The target is the bacterial ethanolamine utilization protein EutN.

Target sequence: MILAKVLGPVVATAKHPSFIGRTIYVVQPVDSQKKPTGKSFLALDNVQARKEDLVLVLREGNGCRQILKDDLAPVNALITGIVDQVD

Starting nanobody, numbered sequentially along its chain: QVQLVESGGGSVQAGGSLRLSCAASGSTSSIYGMGWFRQAPGKEREGVAALDTDDGDPYYADSVKGRFTVSLDNAKNTVYLQMNSLKPEDTALYYCAARDRDGNLYLIVEAYDYWGQGTQVTVSA

Folding the sequences together gives this model.
């Protein structure tokens, strides 16, 4: 899993059933000092995260499908936790 | 810089088949995934089929279920779309797309960084 900051939602026209009722966020990977560590990417929310939250993102597609309980989900980035504080 | 060049479009009658190709060139070692999108006149661009470059597990839109097959030749950095049992509603400009980011959503336009110019597919009744 990686640490990231939620930058905000996207308006997606995707019609895949696995995305219905879930928010797609742009997330910025960060280190423990909250410094950017890579290029921003899209992740599917599973924890009701909000803009500016610090989150844990799973970037392993089979793990994402297991958590979603959806073997057909076309996703390899899932927000799995909200982090309250890092040192 | 990645350049994408589509080919294989054309006109076909309903029930026919076409095979699209998309060759990637440039800084291709950074490509994590490739896919096909399409846009019919007056409609938004929609995802058709996609896969990652290293594991090859494909994802398909429901509308092409069992009729289209995406595949990848990593040695040539070329993605293919085999389209069978074509219907008039498959008529669209088909775009190849590539992403240089890990951790993405396969059938979402916003997930892709590089786009081809498109190749027209026309299916007559």
């Amino acid at each position: 899993m990686i640490l990231a900051k939620v930058l905000g939602p996207v308006v997606a026209t995707a019609k895949h059933p696995s995305f219905i009722g879930r928010t797609i966020y742009v997330v910025q990977p960060v280190d423990s000092q909250k410094k950017p560590t890579g290029k921003s990417f899209l992740a599917l929310d599973n924890v009701q995260a909000r803009k500016e939250d610090l989150v844990l993102v799973l970037r392993e597609g089979n793990g994402c499908r297991q958590i979603l309980k959806d073997d057909l989900a076309p996703v390899n980035a899932l927000i799995t936790g909200i982090v309250d504080q890092v040192d | 810089q990645v350049q994408l060049v589509e080919s294989g479009g054309g006109s076909v009658q309903a029930g026919g088949s076409l095979r699209l190709s998309c060759a990637a060139s440039g800084s291709t070692s950074s490509i994590y995934g490739m896919g096909w999108f399409r846009q019919a006149p007056g409609k938004e661009r929609e995802g058709v089929a996609a896969l990652d470059t290293d594991d090859g597990d494909p994802y398909y839109a429901d509308s092409v279920k069992g009729r289209f097959t995406v595949s990848l030749d990593n040695a040539k950095n070329t993605v293919y779309l085999q389209m069978n049992s074509l219907k008039p509603e498959d008529t669209a400009l088909y775009y190849c797309a590539a992403r240089d980011r890990d951790g993405n959503l396969y059938l979402i336009v916003e997930a892709y960084d590089y786009w081809g110019q498109g190749t027209q597919v026309t299916v007559s009744a």

All structures here are computed, and every binding outcome is judged from those models, with nothing measured.

## Candidate 1: p.Asp52Asn

Upon p.Asp52Asn, the complex is predicted to form less readily. The binder's Asp52, in CDR2, only grazes target Asn76, yet with the neutral amide there the nanobody cannot be placed with confidence. So faint a contact does not explain the loss. The starting design remains the current lead.

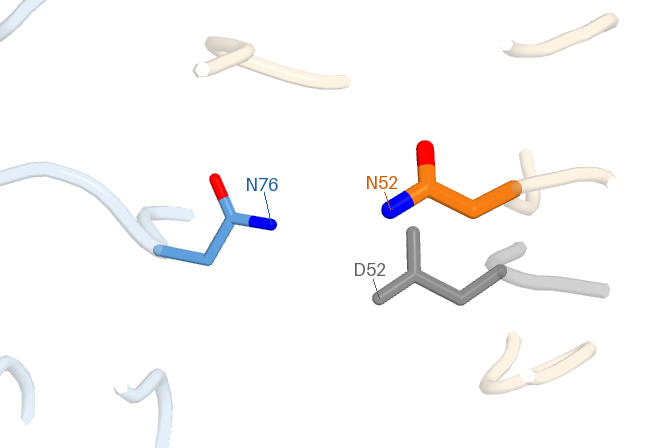
Close-up of p.Asp52Asn near target Asn76, with the old side chain in gray, the new one in orange and target residues in blue. Dashes in these pictures mark polar contacts in a single prediction; some don't hold up in repeat predictions, and the text doesn't count them.

## Candidate 2: p.Tyr59Phe + p.Leu105Ile

The p.Tyr59Phe + p.Leu105Ile variant is expected to gain affinity. In CDR2, Phe59 gives up the tyrosine's hydrogen bond to target Arg65 but still packs against Arg65, Ala73 and Pro74, which suggests the ring matters more than the hydroxyl.

In CDR3, Ile105 stays in the target's hydrophobic patch of Phe19, Ile24 and Leu42, trading Val75 for Ala43 and Leu44. The binder's Ile108 loses touch with target Ala14. Either edit could account for the gain, and both enter the current lead.

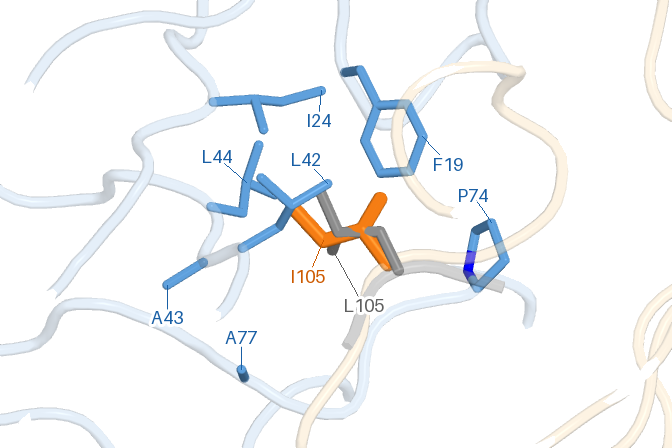
Close-up of p.Leu105Ile among target Phe19, Ile24, Leu42, Ala43 and Leu44.

## Candidate 3: p.Asp100Thr + p.Ile105Lys

Flag on p.Asp100Thr + p.Ile105Lys: a large predicted affinity loss. No reliable pose emerges. In the current lead, CDR3's Asp100 only brushes target Lys39, while Ile105 sits among nonpolar side chains. The cost of burying a charged lysine there is the likelier cause, though the edits are not separated. Neither is kept.

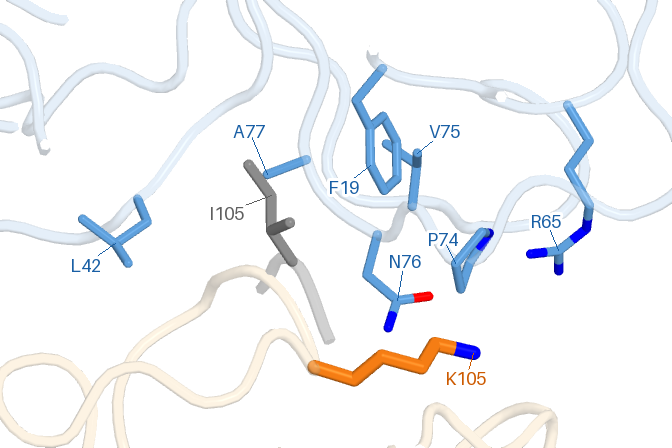
Close-up of p.Ile105Lys with target Phe19, Leu42, Pro74 and Val75.

## Candidate 4: p.Ala111Leu

Taken alone, p.Ala111Leu is predicted to bind far less tightly than the current lead. Ala111 in CDR3 scarcely reaches target Leu42, and with leucine the binding mode becomes uncertain. The larger side chain may crowd the interface or shift the loop, so alanine stays.

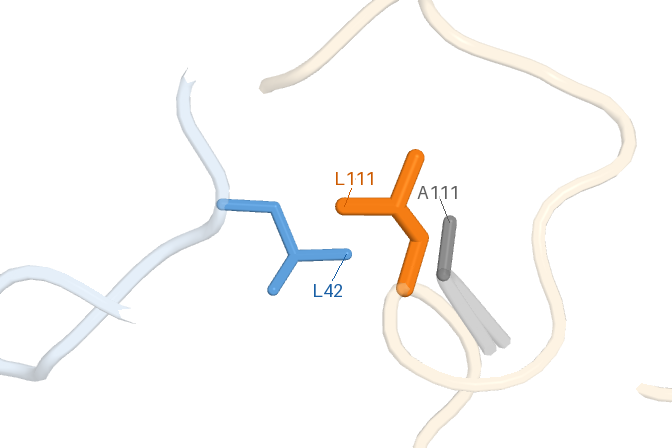
Close-up of p.Ala111Leu beside target Leu42.

## Candidate 5: p.Gly103Pro + p.Asn104Leu

Per the model, binding after p.Gly103Pro + p.Asn104Leu moves sharply downward. The binder's Gly103 has no steady contact, but its neighbor Asn104 forms backbone hydrogen bonds with target Asn76 and Ala77. Proline restricts backbone angles and leucine adds nonpolar bulk, so either might upset that pairing. The variant has no dependable pose and is dropped.

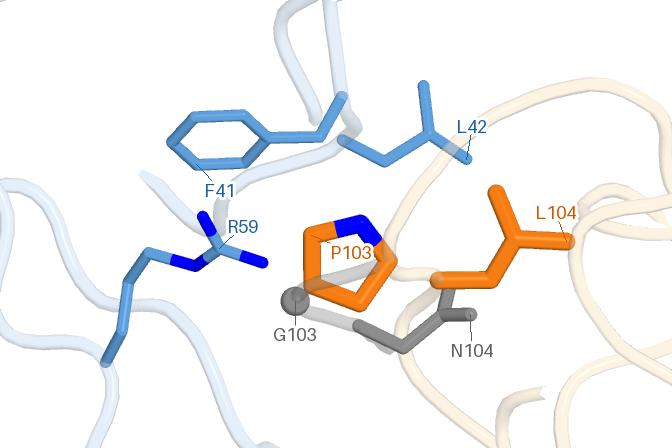
Close-up of p.Gly103Pro + p.Asn104Leu near target Phe41, Leu42 and Arg59.

## Candidate 6: p.Asp52Val + p.Glu110Gln

Against the target, p.Asp52Val + p.Glu110Gln is predicted to perform worse than the current lead. The binder's Asp52 lies just within reach of target Asn76, and CDR3's Glu110 rests on target Val10. Both edits remove a negative charge, but neither residue has a salt bridge to lose, so the contacts leave the uncertain pose unexplained. Both acids stay.

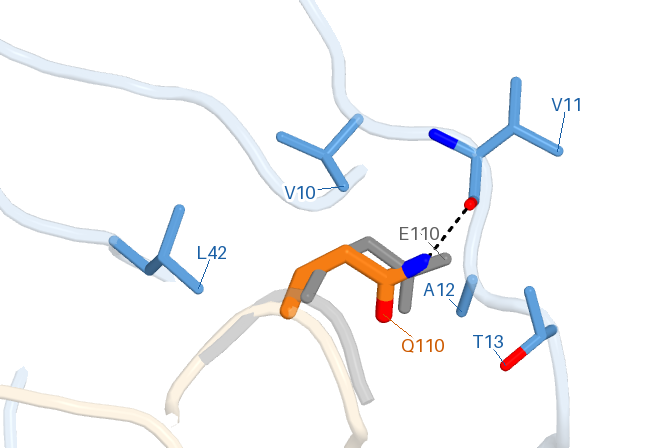
Close-up of p.Glu110Gln near target Val10, Val11, Ala12 and Thr13.

## Candidate 7: p.Ile105Leu + p.Tyr106Leu

Upon p.Ile105Leu + p.Tyr106Leu, the modelled complex forms more readily. The restored Leu105 fills the same hydrophobic patch, regaining target Val75 and releasing Leu44. Leu106 loses the tyrosine's packing and hydrogen bond with target Asn76, but keeps both its backbone hydrogen bond and its packing with Pro74.

Elsewhere, the binder's Asp52 now hydrogen-bonds to Asn76, Phe59 reaches target Leu72, and framework Glu44 meets target Thr13. The smaller residue at 106 may let the nanobody settle differently, though its effect is not isolated. Both edits carry forward.

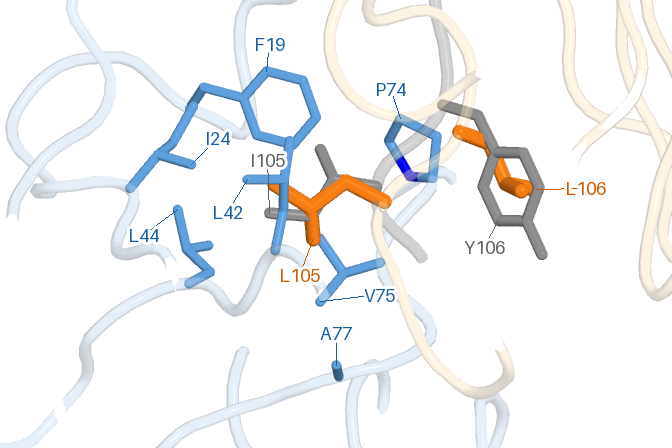
Close-up of p.Ile105Leu + p.Tyr106Leu with target Phe19, Ile24, Leu42, Pro74 and Val75.

## Candidate 8: p.Phe59Tyr + p.Leu106Gln

The p.Phe59Tyr + p.Leu106Gln variant is expected to lose much of its affinity. The model cannot settle on a pose. The binder's Phe59 and Leu106 both pack on target Pro74, and both edits add polarity around that nonpolar ring. Tyr59 was accommodated in the starting design, which casts somewhat more suspicion on the glutamine. The current lead stands.

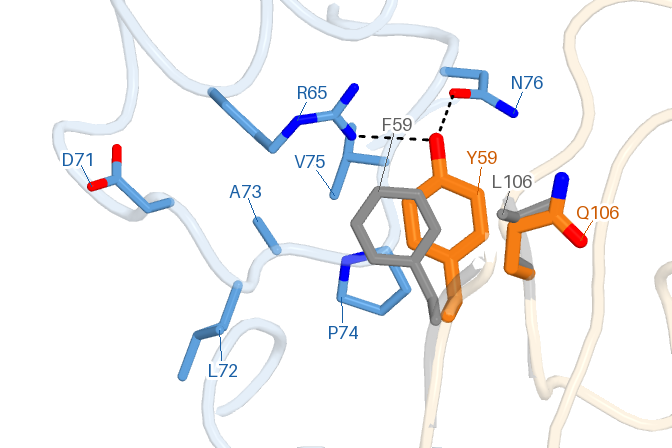
Close-up of p.Phe59Tyr + p.Leu106Gln with target Arg65, Leu72, Ala73, Pro74 and Asn76.

## Candidate 9: p.Leu105Tyr

Flag on p.Leu105Tyr: a steep drop in computed affinity. Leu105 nestles against target Phe19, Ile24, Leu42, Ala43 and Val75, whereas the tyrosine variant finds no convincing placement. A patch that accepts leucine and isoleucine is probably too tight for a rigid ring with a polar tip. Leucine is retained.

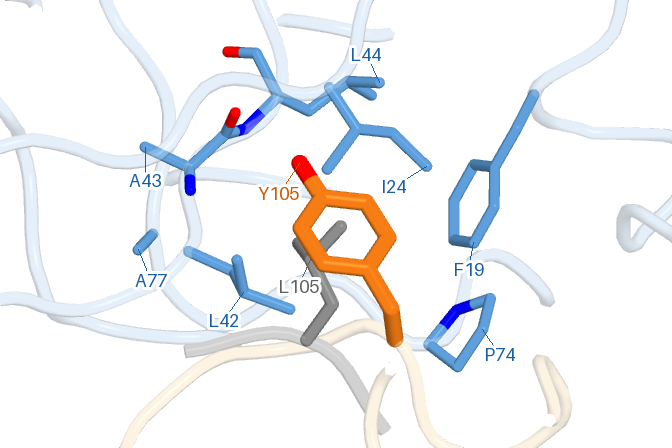
Close-up of p.Leu105Tyr among target Phe19, Ile24, Leu42 and Ala43.

## Candidate 10: p.Ile108Val + p.Ala111Ser

Taken together, p.Ile108Val + p.Ala111Ser may well bind more tightly than the current lead, according to the model. The shorter Val108 in CDR3 keeps target Leu42 and exchanges Ile24 for Phe19. Ser111, like alanine, only skims Leu42, and the binder's Leu106 picks up packing on target Asn76. The loop may fit more snugly, but neither edit can take sole credit. Both join the current lead.

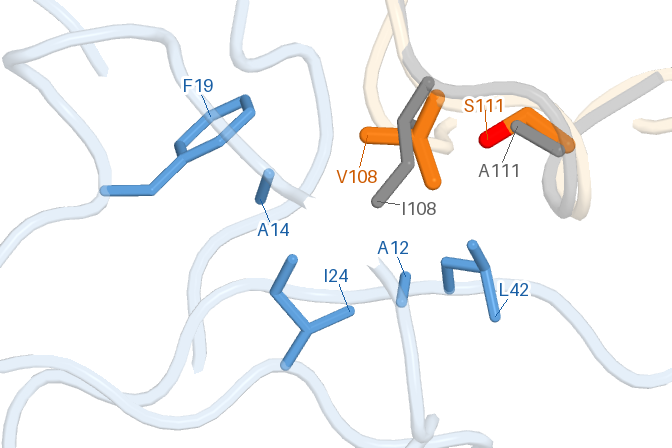
Close-up of p.Ile108Val + p.Ala111Ser near target Ala14, Phe19, Ile24 and Leu42.

## Candidate 11: p.Phe59Ser + p.Gly103Leu

Per the model, binding after p.Phe59Ser + p.Gly103Leu falls a long way. Serine is too small to replace the ring lying across target Arg65, Leu72, Ala73 and Pro74. Leucine adds bulk where the binder's Gly103 passes close to target Arg59, Asn76 and Ala77. Either could explain the lack of a trustworthy pose, and neither is adopted.

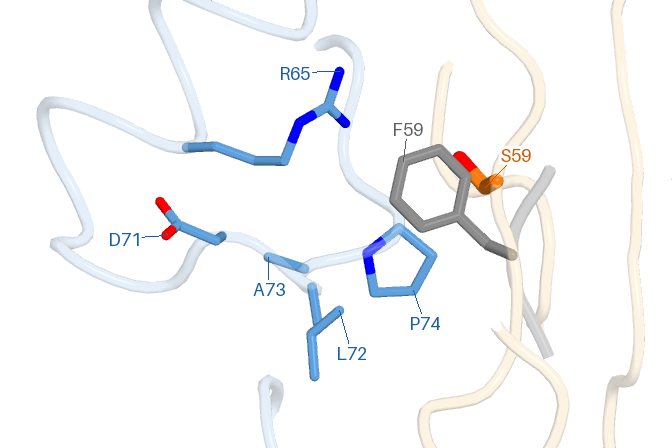
Close-up of p.Phe59Ser with target Arg65, Leu72, Ala73 and Pro74.

## Candidate 12: p.Leu105Phe + p.Leu107Gly

Against the target, p.Leu105Phe + p.Leu107Gly performs far worse in the prediction than the current lead. Its placement is unresolved. Phenylalanine brings another ring into the patch around target Phe19, Ile24 and Val75, while glycine removes the CDR3 side chain that Leu107 lays on target Pro74. The result fits a size limit at 105, but the lost packing could matter as much. Both leucines stay.

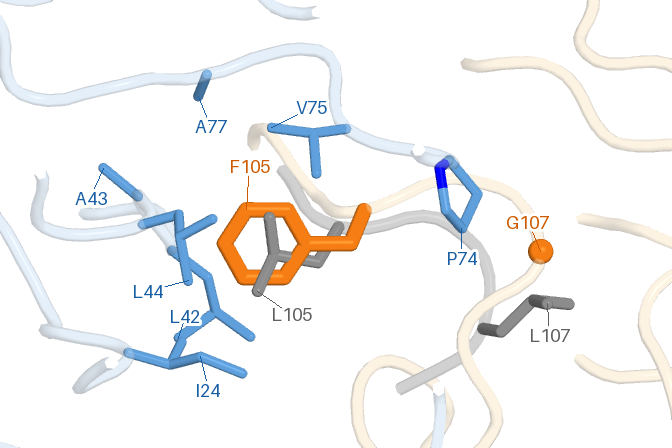
Close-up of p.Leu105Phe + p.Leu107Gly with target Ile24, Leu42, Pro74 and Val75.

## Candidate 13: p.Phe59Tyr + p.Gly103Ser

Upon p.Phe59Tyr + p.Gly103Ser, the complex is predicted to form much less readily. Each edit is chemically modest, yet no clear pose survives. Serine may disturb a loop shape that needs glycine near target Asn76 and Ala77, or the tyrosine hydroxyl may no longer fit beside target Arg65 and Leu72. The pair is discarded.

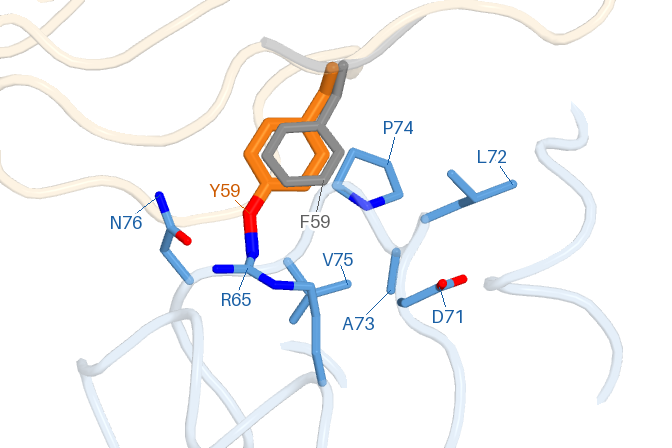
Close-up of p.Phe59Tyr with target Arg65, Leu72, Ala73 and Pro74.

## Candidate 14: p.Asp52Asn + p.Asn104Val

The p.Asp52Asn + p.Asn104Val variant is expected to lose affinity heavily. Asn52 preserves the hydrogen bond to target Asn76, so the visible damage is in CDR3. Asn104 pairs its backbone with target Leu42, Asn76 and Ala77, packs on Phe41 and makes a further hydrogen bond to the Leu42 backbone. Val104 keeps only the Asn76 pairing.

The binder's Arg101 and Asp102 also let go of target Ser40 and Arg59, respectively, although Leu106 gains target Val75. Branched valine plausibly distorts the loop, but p.Asp52Asn was unfavorable alone and may contribute. The current lead is unchanged.

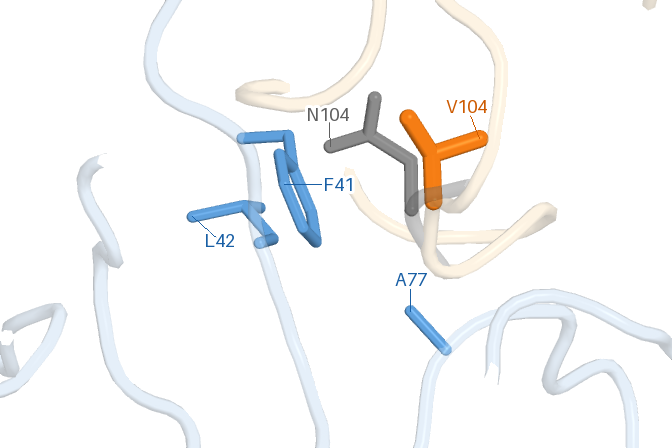
Close-up of p.Asn104Val near target Phe41, Leu42 and Ala77.

## Candidate 15: p.Phe59Trp + p.Ser111Arg

Flag on p.Phe59Trp + p.Ser111Arg: a major predicted affinity loss. Tryptophan enlarges the ring against target Arg65 and the Leu72 to Pro74 stretch, and arginine puts a long, charged side chain near target Leu42. With no credible pose to inspect, crowding at either site is only an inference. Neither edit carries forward.

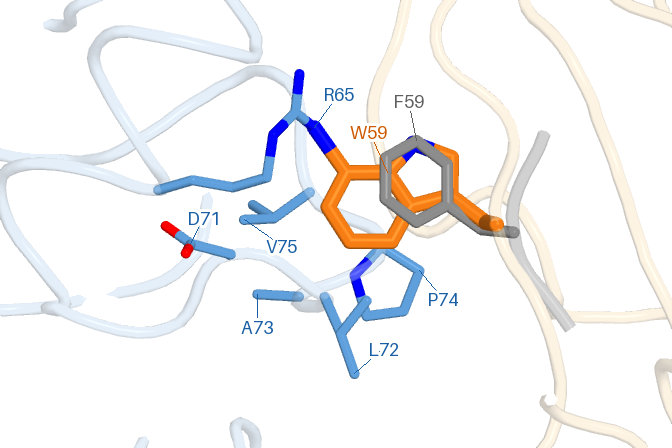
Close-up of p.Phe59Trp with target Arg65, Leu72, Ala73 and Pro74.

## Candidate 16: p.Asn104Leu + p.Leu106Asn

As a pair, p.Asn104Leu + p.Leu106Asn is modelled to bind far less tightly than the current lead. The pose is again doubtful. Both binder positions make backbone hydrogen bonds to the target. Leucine may obstruct the close approach at 104, while asparagine offers a poorer surface for packing on target Pro74. Both edits are set aside.

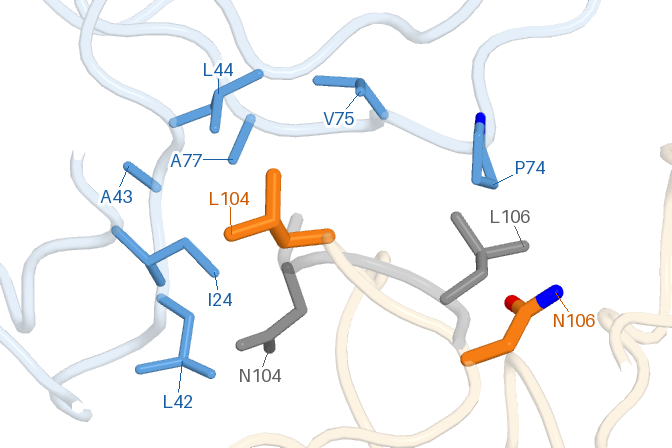
Close-up of p.Asn104Leu + p.Leu106Asn with target Leu42, Pro74, Val75 and Ala77.

## Candidate 17: p.Asp100Tyr + p.Gly103Ile

Per the model, binding after p.Asp100Tyr + p.Gly103Ile moves strongly downward. In the current lead, Asp100 forms a salt bridge with target Lys39, which tyrosine cannot reproduce. Isoleucine also puts a branched side chain where the binder had none. The nanobody cannot be positioned reliably, the two effects cannot be separated, and the pair is dropped.

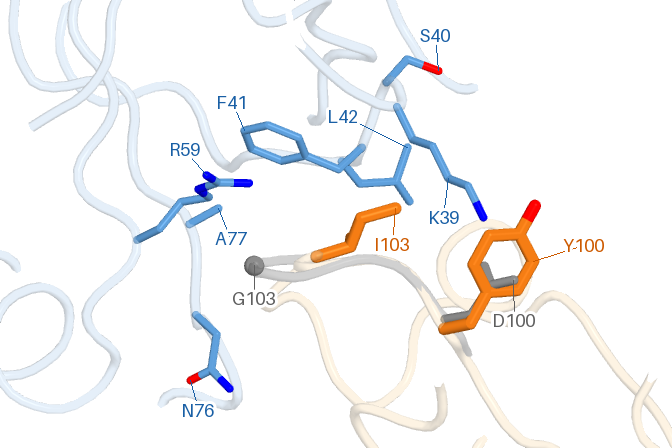
Close-up of p.Asp100Tyr + p.Gly103Ile laid onto the earlier design's pose, with target Lys39, Phe41, Arg59, Asn76 and Ala77.

## Candidate 18: p.Asn104Gly

Against the target, p.Asn104Gly is predicted to perform better than the current lead. Gly104 sheds the asparagine's packing on target Phe41 and its extra hydrogen bond to Leu42, yet keeps the backbone pairing with Leu42, Asn76 and Ala77. This suggests that the main chain does the work here, and that glycine lets it adopt the required shape with less strain. The variant becomes the current lead.

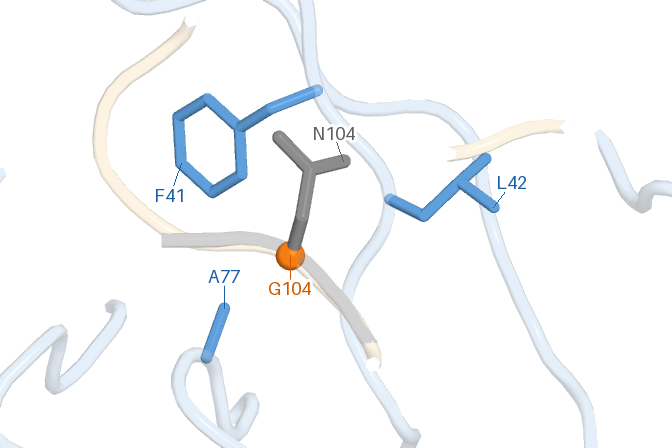
Close-up of p.Asn104Gly near target Phe41, Leu42 and Ala77.

## Candidate 19: p.Gly103Ser + p.Ser111Leu

Upon p.Gly103Ser + p.Ser111Leu, the computed complex forms far less readily. Both new side chains pack on target Leu42, where their predecessors made little or no contact. The binder's Asp102 gains packing on target Phe41 and a backbone bond with Leu42, and framework Asp62 moves from target Pro17 to Leu72.

Meanwhile, the binder's Asp52 loses its hydrogen bond to Asn76 and Asp100 loses its salt bridge to Lys39. The added contacts appear to come with a shifted, poorer fit, so the edits are not kept.

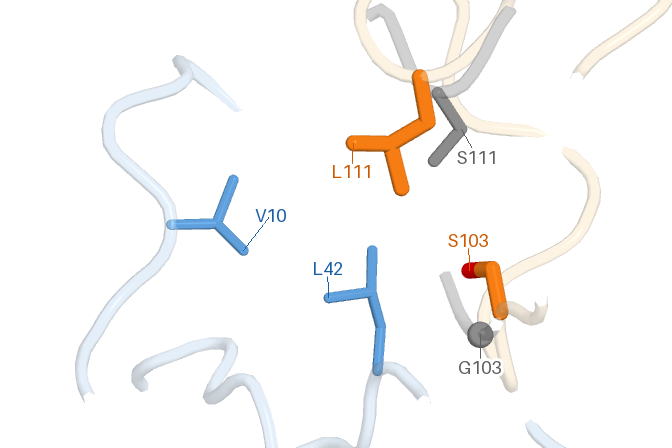
Close-up of p.Gly103Ser + p.Ser111Leu, with the old binder laid onto the new pose near target Val10 and Leu42.

## The resulting design

The best design overall is candidate 18, which carries p.Tyr59Phe + p.Asn104Gly + p.Tyr106Leu + p.Ile108Val + p.Ala111Ser. It is predicted to bind far better than the starting nanobody, with a confidently modelled interface.

Final sequence: QVQLVESGGGSVQAGGSLRLSCAASGSTSSIYGMGWFRQAPGKEREGVAALDTDDGDPFYADSVKGRFTVSLDNAKNTVYLQMNSLKPEDTALYYCAARDRDGGLLLVVESYDYWGQGTQVTVSA

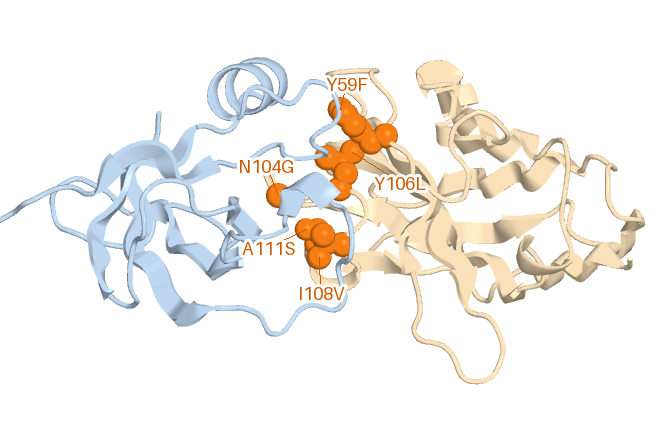
The whole final complex, with the target in pale blue, the binder in pale orange and side chains that differ from the start as orange spheres.

## What EutN wants from a binder

The predictions favor a CDR3 that pairs its backbone with the target: Gly104 with Leu42, Asn76 and Ala77, and Leu106 with Pro74. Medium-sized aliphatic side chains supply the packing. Leucine or isoleucine at 105 fills the target's Phe19, Ile24 and Leu42 patch, Val108 lies beside it, and Leu106 and Leu107 cover target Pro74. In CDR2, phenylalanine at 59 suits the surface formed by target Arg65, Leu72, Ala73 and Pro74.

Acidic binder residues complement the target's positive charges in the final model, with Asp55 meeting Arg65, Asp100 meeting Lys39 and Asp102 meeting Arg59. Asp52, which hydrogen-bonds to target Asn76, also looks worth keeping.

The predictions argue against tyrosine at binder position 105, a large side chain at 111 and loss of the acid at 52, each seen in a single edit. On the weaker evidence of paired edits, they also disfavor replacing Gly103, nonpolar bulk at 104, lysine or phenylalanine at 105, and polar amides at 106.